Tuning a minibinder against phosphoribosylanthranilate isomerase

The target is N-(5'-phosphoribosyl)anthranilate isomerase from Bacillota, an enzyme of tryptophan biosynthesis. The binding site spans several helices and their neighbouring loops, where leucines lie among polar and charged side chains.

The target sequence, which may be one domain of the protein, is: MNTRVKFCGLMNQEDVNLCVKAGVHMIGFVVEYPIPVPWNLTTDEARELIKQVPPFVSTCVVTGGSVEKVLDIVNKTVPNVVQLHYKEKLEDITEIVGQLQSKGIKTIKALRIDGNGNCDFEIKDPVEATRELCKTSISAILVDSYTESMPGGTGVMVNLSAFQTIQKESSLPVILAGGLNPTNIVSLIRGVHPFAVDVLTGVEERPGRKDPQKISLFMGSCQLV

The starting design, a 63-residue minibinder with two helices facing the site, is: SDAALEELDMQERLLIDQLDIMERMLAAFERKGDDKSYDIVRAYYHQSQRQLARVRREKRRAQ

Predicted complex (target, then binder):
Amino acid sequence: MNTRVKFCGLMNQEDVNLCVKAGVHMIGFVVEYPIPVPWNLTTDEARELIKQVPPFVSTCVVTGGSVEKVLDIVNKTVPNVVQLHYKEKLEDITEIVGQLQSKGIKTIKALRIDGNGNCDFEIKDPVEATRELCKTSISAILVDSYTESMPGGTGVMVNLSAFQTIQKESSLPVILAGGLNPTNIVSLIRGVHPFAVDVLTGVEERPGRKDPQKISLFMGSCQLV
Amino acid sequence: SDAALEELDMQERLLIDQLDIMERMLAAFERKGDDKSYDIVRAYYHQSQRQLARVRREKRRAQ
Repeated sequence: MNTRVKFCGLMNQEDVNLCVKAGVHMIGFVVEYPIPVPWNLTTDEARELIKQVPPFVSTCVVTGGSVEKVLDIVNKTVPNVVQLHYKEKLEDITEIVGQLQSKGIKTIKALRIDGNGNCDFEIKDPVEATRELCKTSISAILVDSYTESMPGGTGVMVNLSAFQTIQKESSLPVILAGGLNPTNIVSLIRGVHPFAVDVLTGVEERPGRKDPQKISLFMGSCQLV
Repeated sequence: SDAALEELDMQERLLIDQLDIMERMLAAFERKGDDKSYDIVRAYYHQSQRQLARVRREKRRAQ
């Protein structure tokens, strides 16, 4: 049984090639994220990298903000998937998906969960948030850890109880993110059986640069389950 | 609350399992002479030990 893997925060061609060679299923590019983060790309930078991703690897633009902003970014970067990773309102999510669905572009909505299991979303309760998201035409839910003080966590583990609750409630695939690394991924996959895993900092040597050995270890660890 | 304590219990169990897995990885990479992988896993091992201690302190405060 092969767990699906997304590597996120790619910023240069060398690291894209590294992830493709490692057998990744999806590559994420952070584009014009609403707050300063090390991985942020312009639409032009992301477009150039996306053009070089071969078939059999999905491209994902990670962003957030207004409907107009998100749609503009998608139109300029032309990804397979957009991941909404901020404080989008449910009505805005519905509008974005409605405009992108006919273009064959899939939408993932991230539910960011704090240490108490509450969503950073207009609906704080994860059960209710999941139910409302599943009524939209999004294609998957991504569960990520959340801290208000820092973009990019300092070792903050995802709230696994909230992940399990969301997964049980969801009619959609649920992606595990937040605090993943090559050494914890086996126990996490065995523990909650996610549809896919998404890792950013846990495979980096420094913000914005992937570590080839950590990439190899992560992929190898995922194959052990 | 109870939900917070349940989450801490789960984190503790997973960290113990992760440390066990890493001990086996360290032994395997040492046998292979794979120094780069060994050093990476060893750093995570120390980090996870600190995290386990933190989780156990938080559990005591929550009880």

All structures and binding effects here are computed predictions, not experimental measurements. Each design is made from the best one so far, called the parent sequence, and is compared with it.

Would I40->E be preferred over the parent sequence, whose I40, in binder helix 2, rests against target Q213, K214 and L217? No, the parent is predicted to bind far better. The variant cannot be placed reliably on the target. Isoleucine probably suits L217 and the nonpolar stem of K214, whereas a carboxylate is costly to bury even near a lysine.

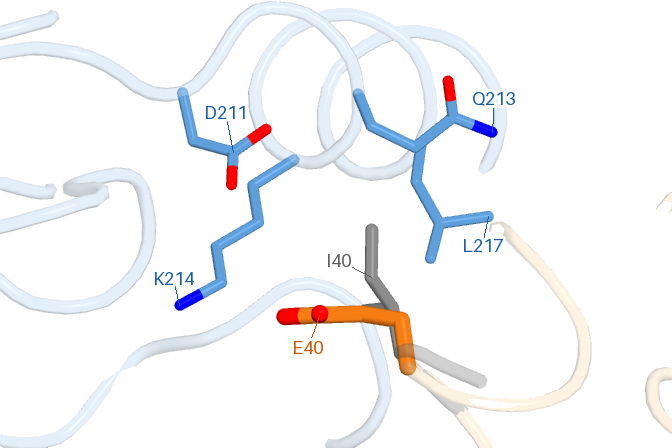
I40->E beside target Q213, K214 and L217, with the old side chain in gray, the new one in orange and target residues in blue. Only one of the repeated predictions is pictured each time, with dashes for its possible hydrogen bonds; only those that persist from model to model count as bonds in the text.

In binder helix 1, L14 touches target L160 and S187. Would L14->E be a gain or a loss for binding? A predicted loss. E14 reaches target M157, L160 and L188 and hydrogen-bonds to S187, while binder Q18 loses its own bond to S187. The new contacts apparently do not repay the cost of putting a charge among hydrophobic residues.

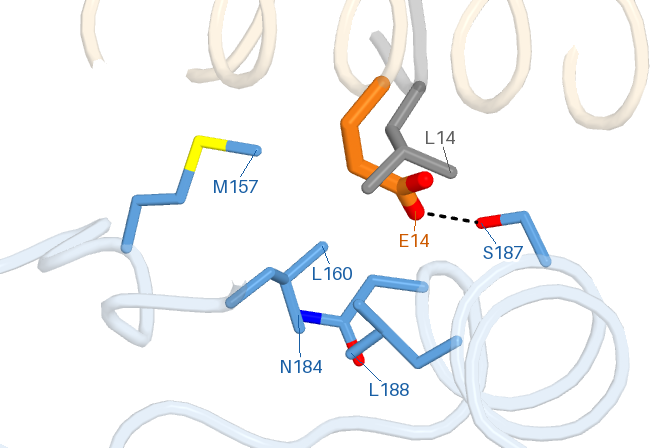
L14->E with target M157, L160, S187 and L188.

How does L14->Y, replacing the same leucine beside target L160 and S187, alter the interaction? The modelled interaction is enhanced, and this design becomes the parent sequence. Y14 keeps those contacts, adds target L188 and G191, and hydrogen-bonds to the G191 backbone. Binder D17 also meets S187. The large, uncharged ring likely covers this patch more fully.

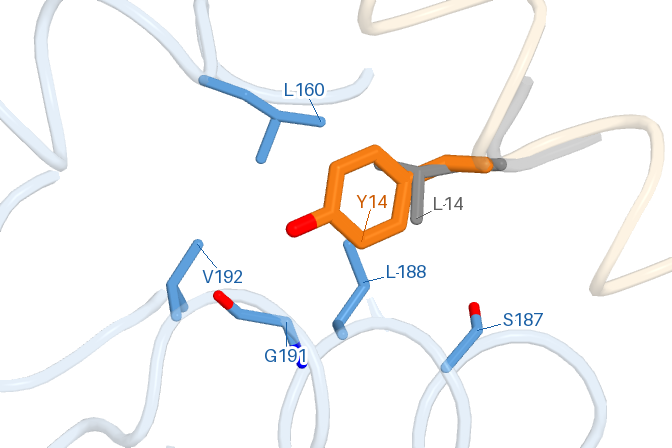
L14->Y with target L160, S187, L188 and G191.

Binder E7, in helix 1, touches target N159 and hydrogen-bonds to the backbone of L160 and S161 and to the S161 side chain. Binder Q18 touches target N184 and bonds to S187, while Y44, in helix 2, lies against target N181, P182 and T183 and bonds to the G202 backbone. True or false: would E7->N, Q18->Y and Y44->T together boost predicted affinity? False; it drops sharply, and no dependable binding position emerges. Disturbing several hydrogen-bonding sites at once may be responsible, but no single substitution can be blamed.

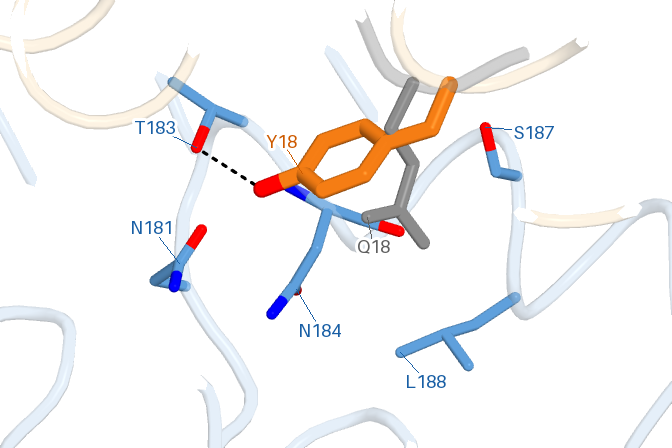
Q18->Y with target T183, N184 and S187.

Would Y44->L alone, removing the ring from target N181, P182, T183 and G202, be preferred over the parent sequence? No, the parent is expected to bind better. L44 retains N181 and T183 but loses P182 and the G202 bond, and binder D17 slips off target S187. In this setting, leucine seems to cover too little of the surface around the proline.

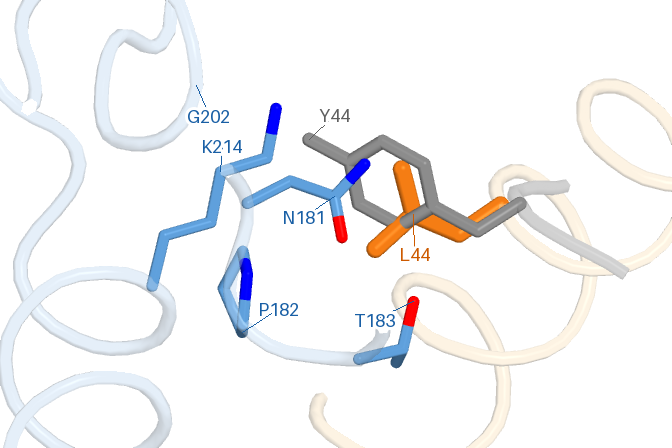
Y44->L with target N181, P182, T183 and G202.

Binder M10, in helix 1, touches target L160, binder Y14 covers the patch around target L188, and binder Y44 sits over target P182. Would M10->L, Y14->I and Y44->L be a gain or a loss? A large predicted loss. L10 still meets L160, but I14 gives up target G191, L44 again misses P182 and G202, and binder Q18 loses its bond to target S187. Shrinking both aromatic residues may thin the interface too much, though the effects cannot be separated.

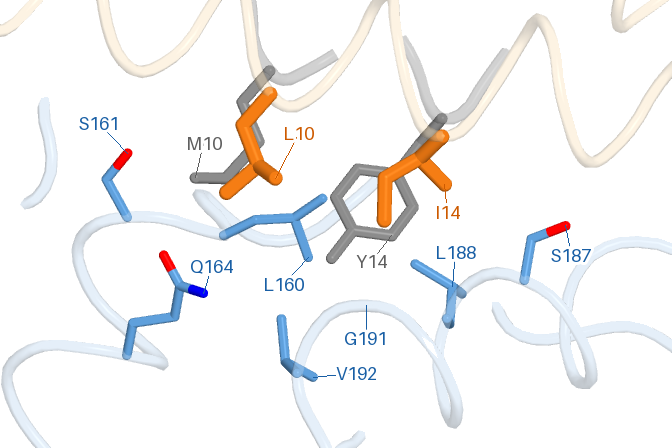
Y14->I and M10->L with target L160, S187, L188 and G191.

How does E7->K, replacing the glutamate bonded to target L160 and S161, alter the interaction? The computed interaction is greatly diminished. K7 only grazes target G115, and binder M10 loses L160. A carboxylate can accept hydrogen bonds from backbone amides and a serine hydroxyl. Lysine cannot, which probably frees this end of the helix.

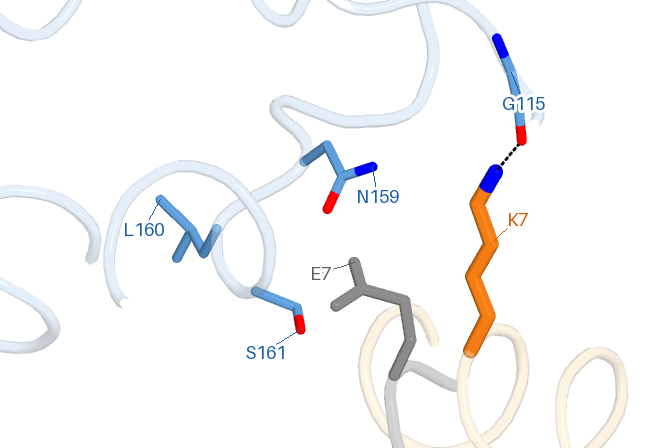
E7->K with target G115, N159, L160 and S161.

True or false: would Y44->Q, at the position covering target N181 through T183 and bonded to G202, boost predicted affinity? False; it falls steeply. Q44 keeps only T183. A flexible polar side chain appears to be a poor cover for the proline and its neighbours.

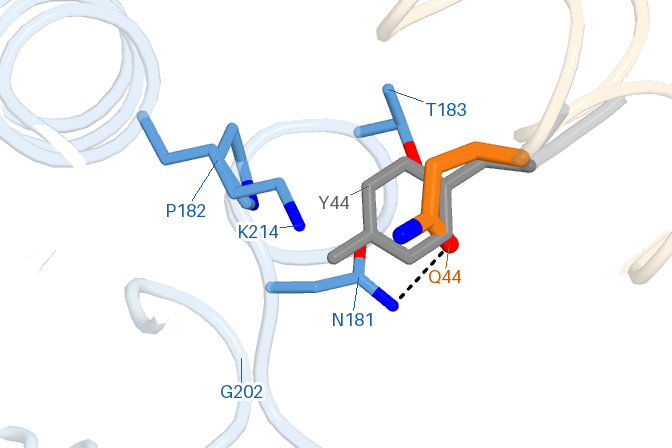
Y44->Q with target N181, P182, T183 and G202.

K36, in binder helix 2, only brushes target Q213. Would K36->R be preferred over the parent sequence? No; neither is predicted to bind better, so K36 stays. R36 forms a salt bridge with target D211 and leans on Q213, but an ion pair at the rim may gain little over contact with water.

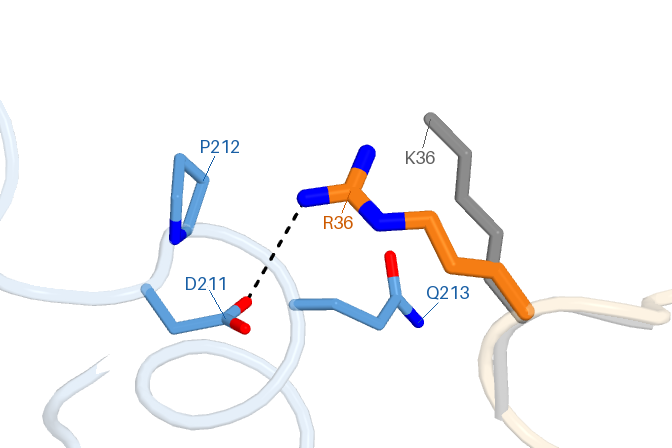
K36->R with target D211, P212 and Q213.

Along binder helix 1, M10 touches target L160, Q18 meets target N184 and S187, and M22 rests on target T183. Would M10->L, Q18->T and M22->E be a gain or a loss? A predicted gain, and all three enter the parent sequence. L10 touches L160 and S161, T18 preserves the glutamine's contacts, and E22 adds a hydrogen bond to T183. Binder M25 also reaches T183, although Y14 loses its bond to target G191. The added polar contact may help, but the credit belongs to the set.

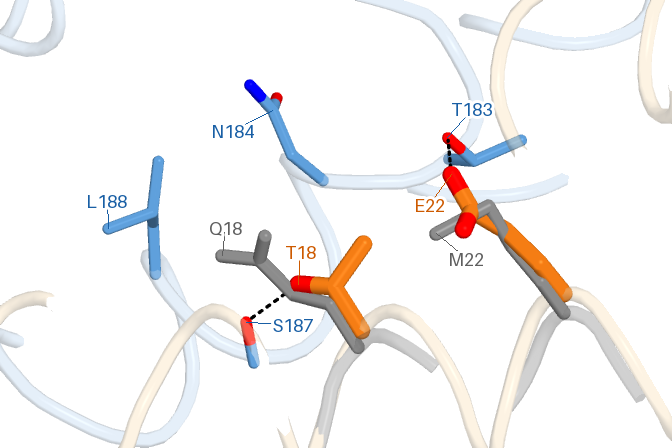
Q18->T and M22->E with target T183, N184 and S187.

Binder E7 holds target N159 through S161, binder Q11 skims target M157, V158 and L160, and binder Y44 now touches target K214 as well as its earlier partners. True or false: would E7->L, Q11->E and Y44->R boost predicted affinity? False; it goes far down, and the modelling finds no convincing complex. Leucine cannot make the glutamate's hydrogen bonds, and arginine brings positive charge near K214, so either could contribute.

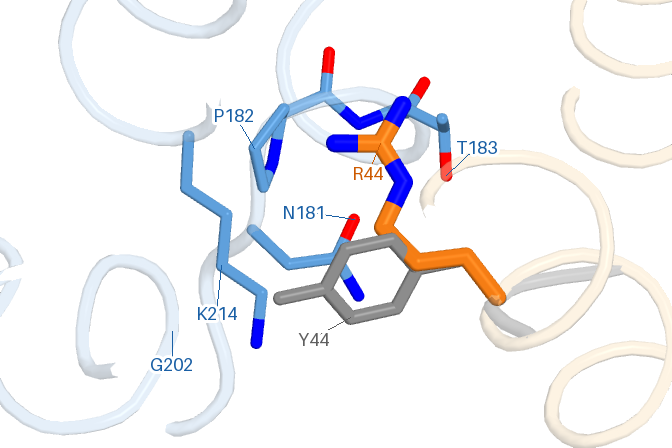
Y44->R, laid onto the parent's pose, with target N181, P182, T183 and K214.

Binder Y14 contacts target L160, S187, L188 and G191, binder T18 meets target N184 and S187, and D20, also in helix 1, has no lasting partner. How do Y14->I, T18->Q and D20->R alter the interaction? They leave the predicted interaction about the same and are not kept. I14 touches only S187 and L188, R20 stays free, and binder D17 and Q18 both hydrogen-bond with S187. The new D17 bond may offset the lost ring contacts.

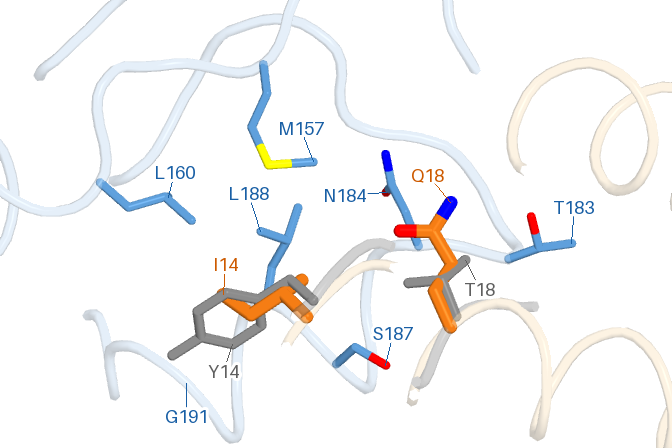
Y14->I and T18->Q with target L160, N184, S187 and L188.

Binder E7 bonds to target L160 and S161, L15 in helix 1 touches target M157, and binder E22 bonds to target T183. Would a design with E7->Y, L15->K and E22->D be preferred? No, the parent sequence binds far better in the model. Y7 touches only target N159, K15 scarcely reaches M157, and D22 keeps the T183 bond with less surface contact. Losing the E7 hydrogen bonds is a plausible cause, though it is not isolated here.

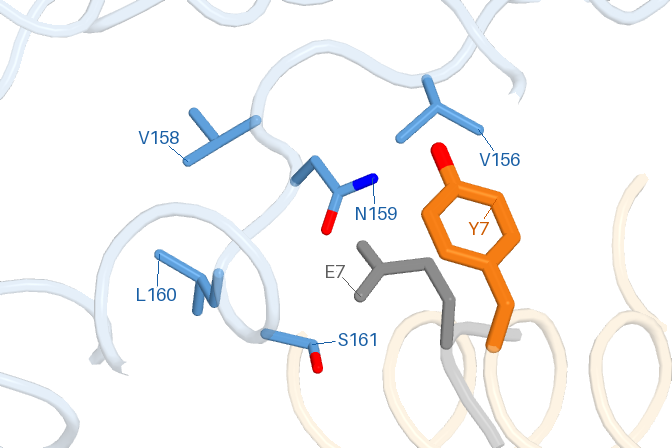
E7->Y with target N159, L160 and S161.

Binder Y14 covers target L160, S187, L188 and G191, binder D17 lightly meets S187, and S37, in helix 2, bonds to target Q213 and touches L217. Would Y14->S, D17->Q and S37->Q be a gain or a loss? A predicted loss. S14 bonds to S187, Q17 rests against it, and Q37 bonds to Q213, but the ring's contacts vanish and both positions 37 and 40 lose L217. Hydrogen bonds seem a poor exchange for this nonpolar contact.

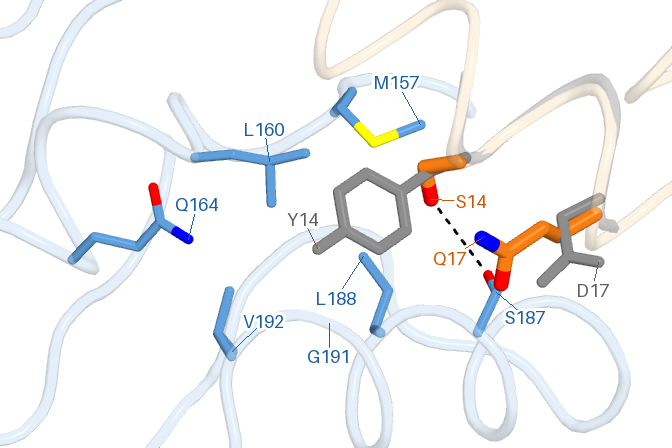
Y14->S and D17->Q with target L160, S187, L188 and G191.

How does E22->W, replacing the glutamate that touches and bonds to target T183, alter the interaction? The predicted interaction is severely diminished. There is no trustworthy placement from which to read contacts. Since both methionine and glutamate fit here, the rigid indole may simply be too bulky.

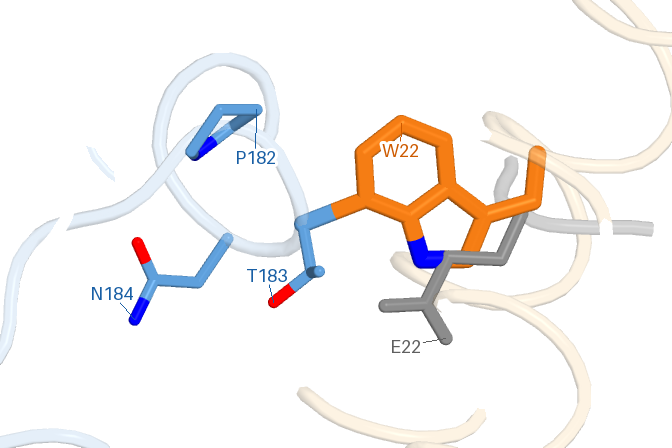
E22->W with target P182, T183 and N184.

True or false: would L5->M, at a helix 1 position with no persistent target contact, boost predicted affinity? False; it stays about level, and L5 remains. M5 finds no partner either, which is presumably why the exchange matters so little.

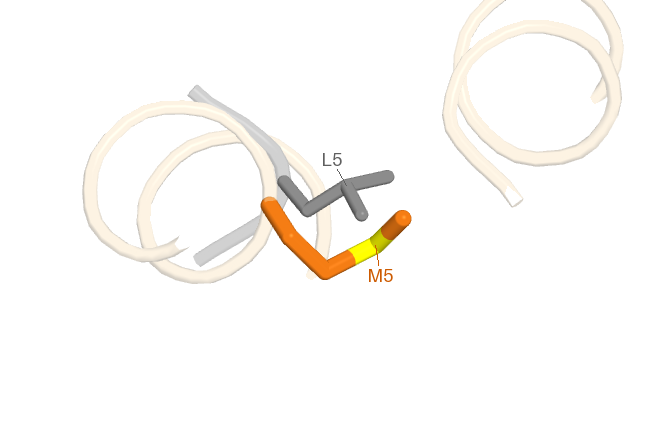
L5->M, with no target residue near enough to draw.

Q51, in binder helix 2, makes only glancing contact with target G155. Would Q51->M be preferred over the parent sequence? No; neither is expected to bind better, so Q51 stays. M51 reaches target M157, but this peripheral contact probably buries little surface.

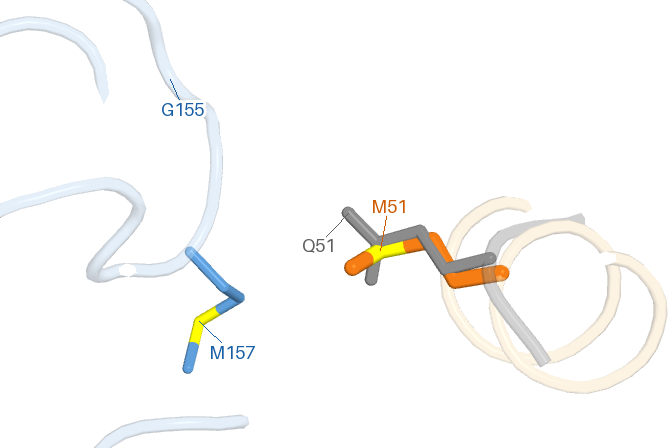
Q51->M with target G155 and M157.

In the present parent sequence, Y44 touches target N181, P182, T183 and K214 and bonds to the G202 backbone. Would Y44->L be a gain or a loss here? A predicted gain, and it is kept. L44 gives up K214 and G202 but holds N181, T183 and also P182, which it misses in the earlier designs. Binder T18 gains contact with T183 as M25 loses it. The same substitution is a loss before L10, T18 and E22 arrive, so that set may seat the binder in a way that lets leucine fit.

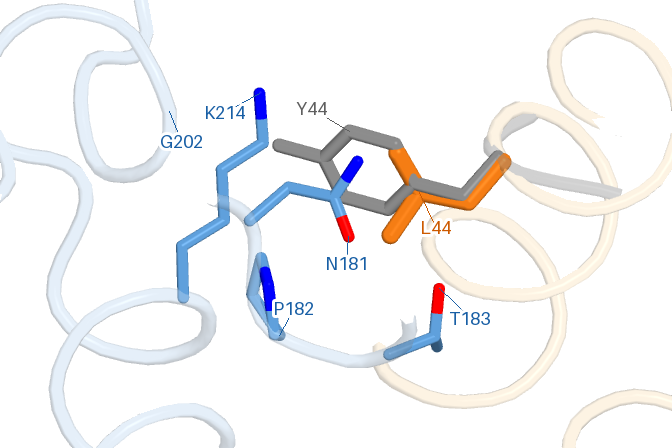
Y44->L with target N181, P182, T183, G202 and K214.

This last design is the best overall. It carries M10->L, L14->Y, Q18->T, M22->E and Y44->L, has a confidently modelled interface, and is predicted to bind far better than the start.

Its sequence is: SDAALEELDLQERYLIDTLDIEERMLAAFERKGDDKSYDIVRALYHQSQRQLARVRREKRRAQ

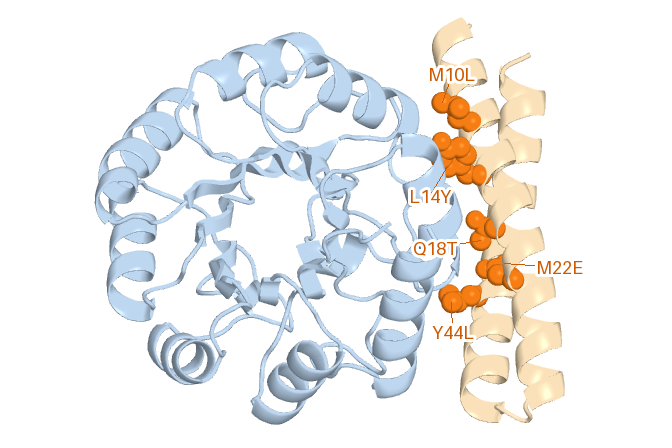
The whole final complex, with the target in pale blue, the binder in pale orange and side chains that differ from the start as orange spheres.

What does this target want from a binder? On helix 1, the predictions favor glutamate at position 7 to accept hydrogen bonds from target L160 and S161; every design that replaces it fares far worse. They favor a large, uncharged residue at 14 over target L160, L188 and G191, with tyrosine the best supported, although isoleucine holds level in one combination. Leucine at 10, threonine at 18 and glutamate at 22 are favored as a group, touching target L160 and bonding to S187 and T183 respectively.

On helix 2, the predictions favor a hydrophobic residue at 40 against target K214 and L217, and one at 44 that covers target N181, P182 and T183: tyrosine or leucine, depending on the rest of the binder. Binder I21, F29 and V41 add nonpolar contact with target V186, L217 and T183 but are never varied, and binder S37 supplies a hydrogen bond to target Q213.

The predictions disfavor glutamate at 14 or 40, lysine at 7, tryptophan at 22 and glutamine at 44. Extra contacts at the rim, from 36 or 51, bring no clear benefit. Above all they favor keeping the central nonpolar patches covered and the hydrogen bonds beside them intact, with each side chain judged in the sequence that surrounds it.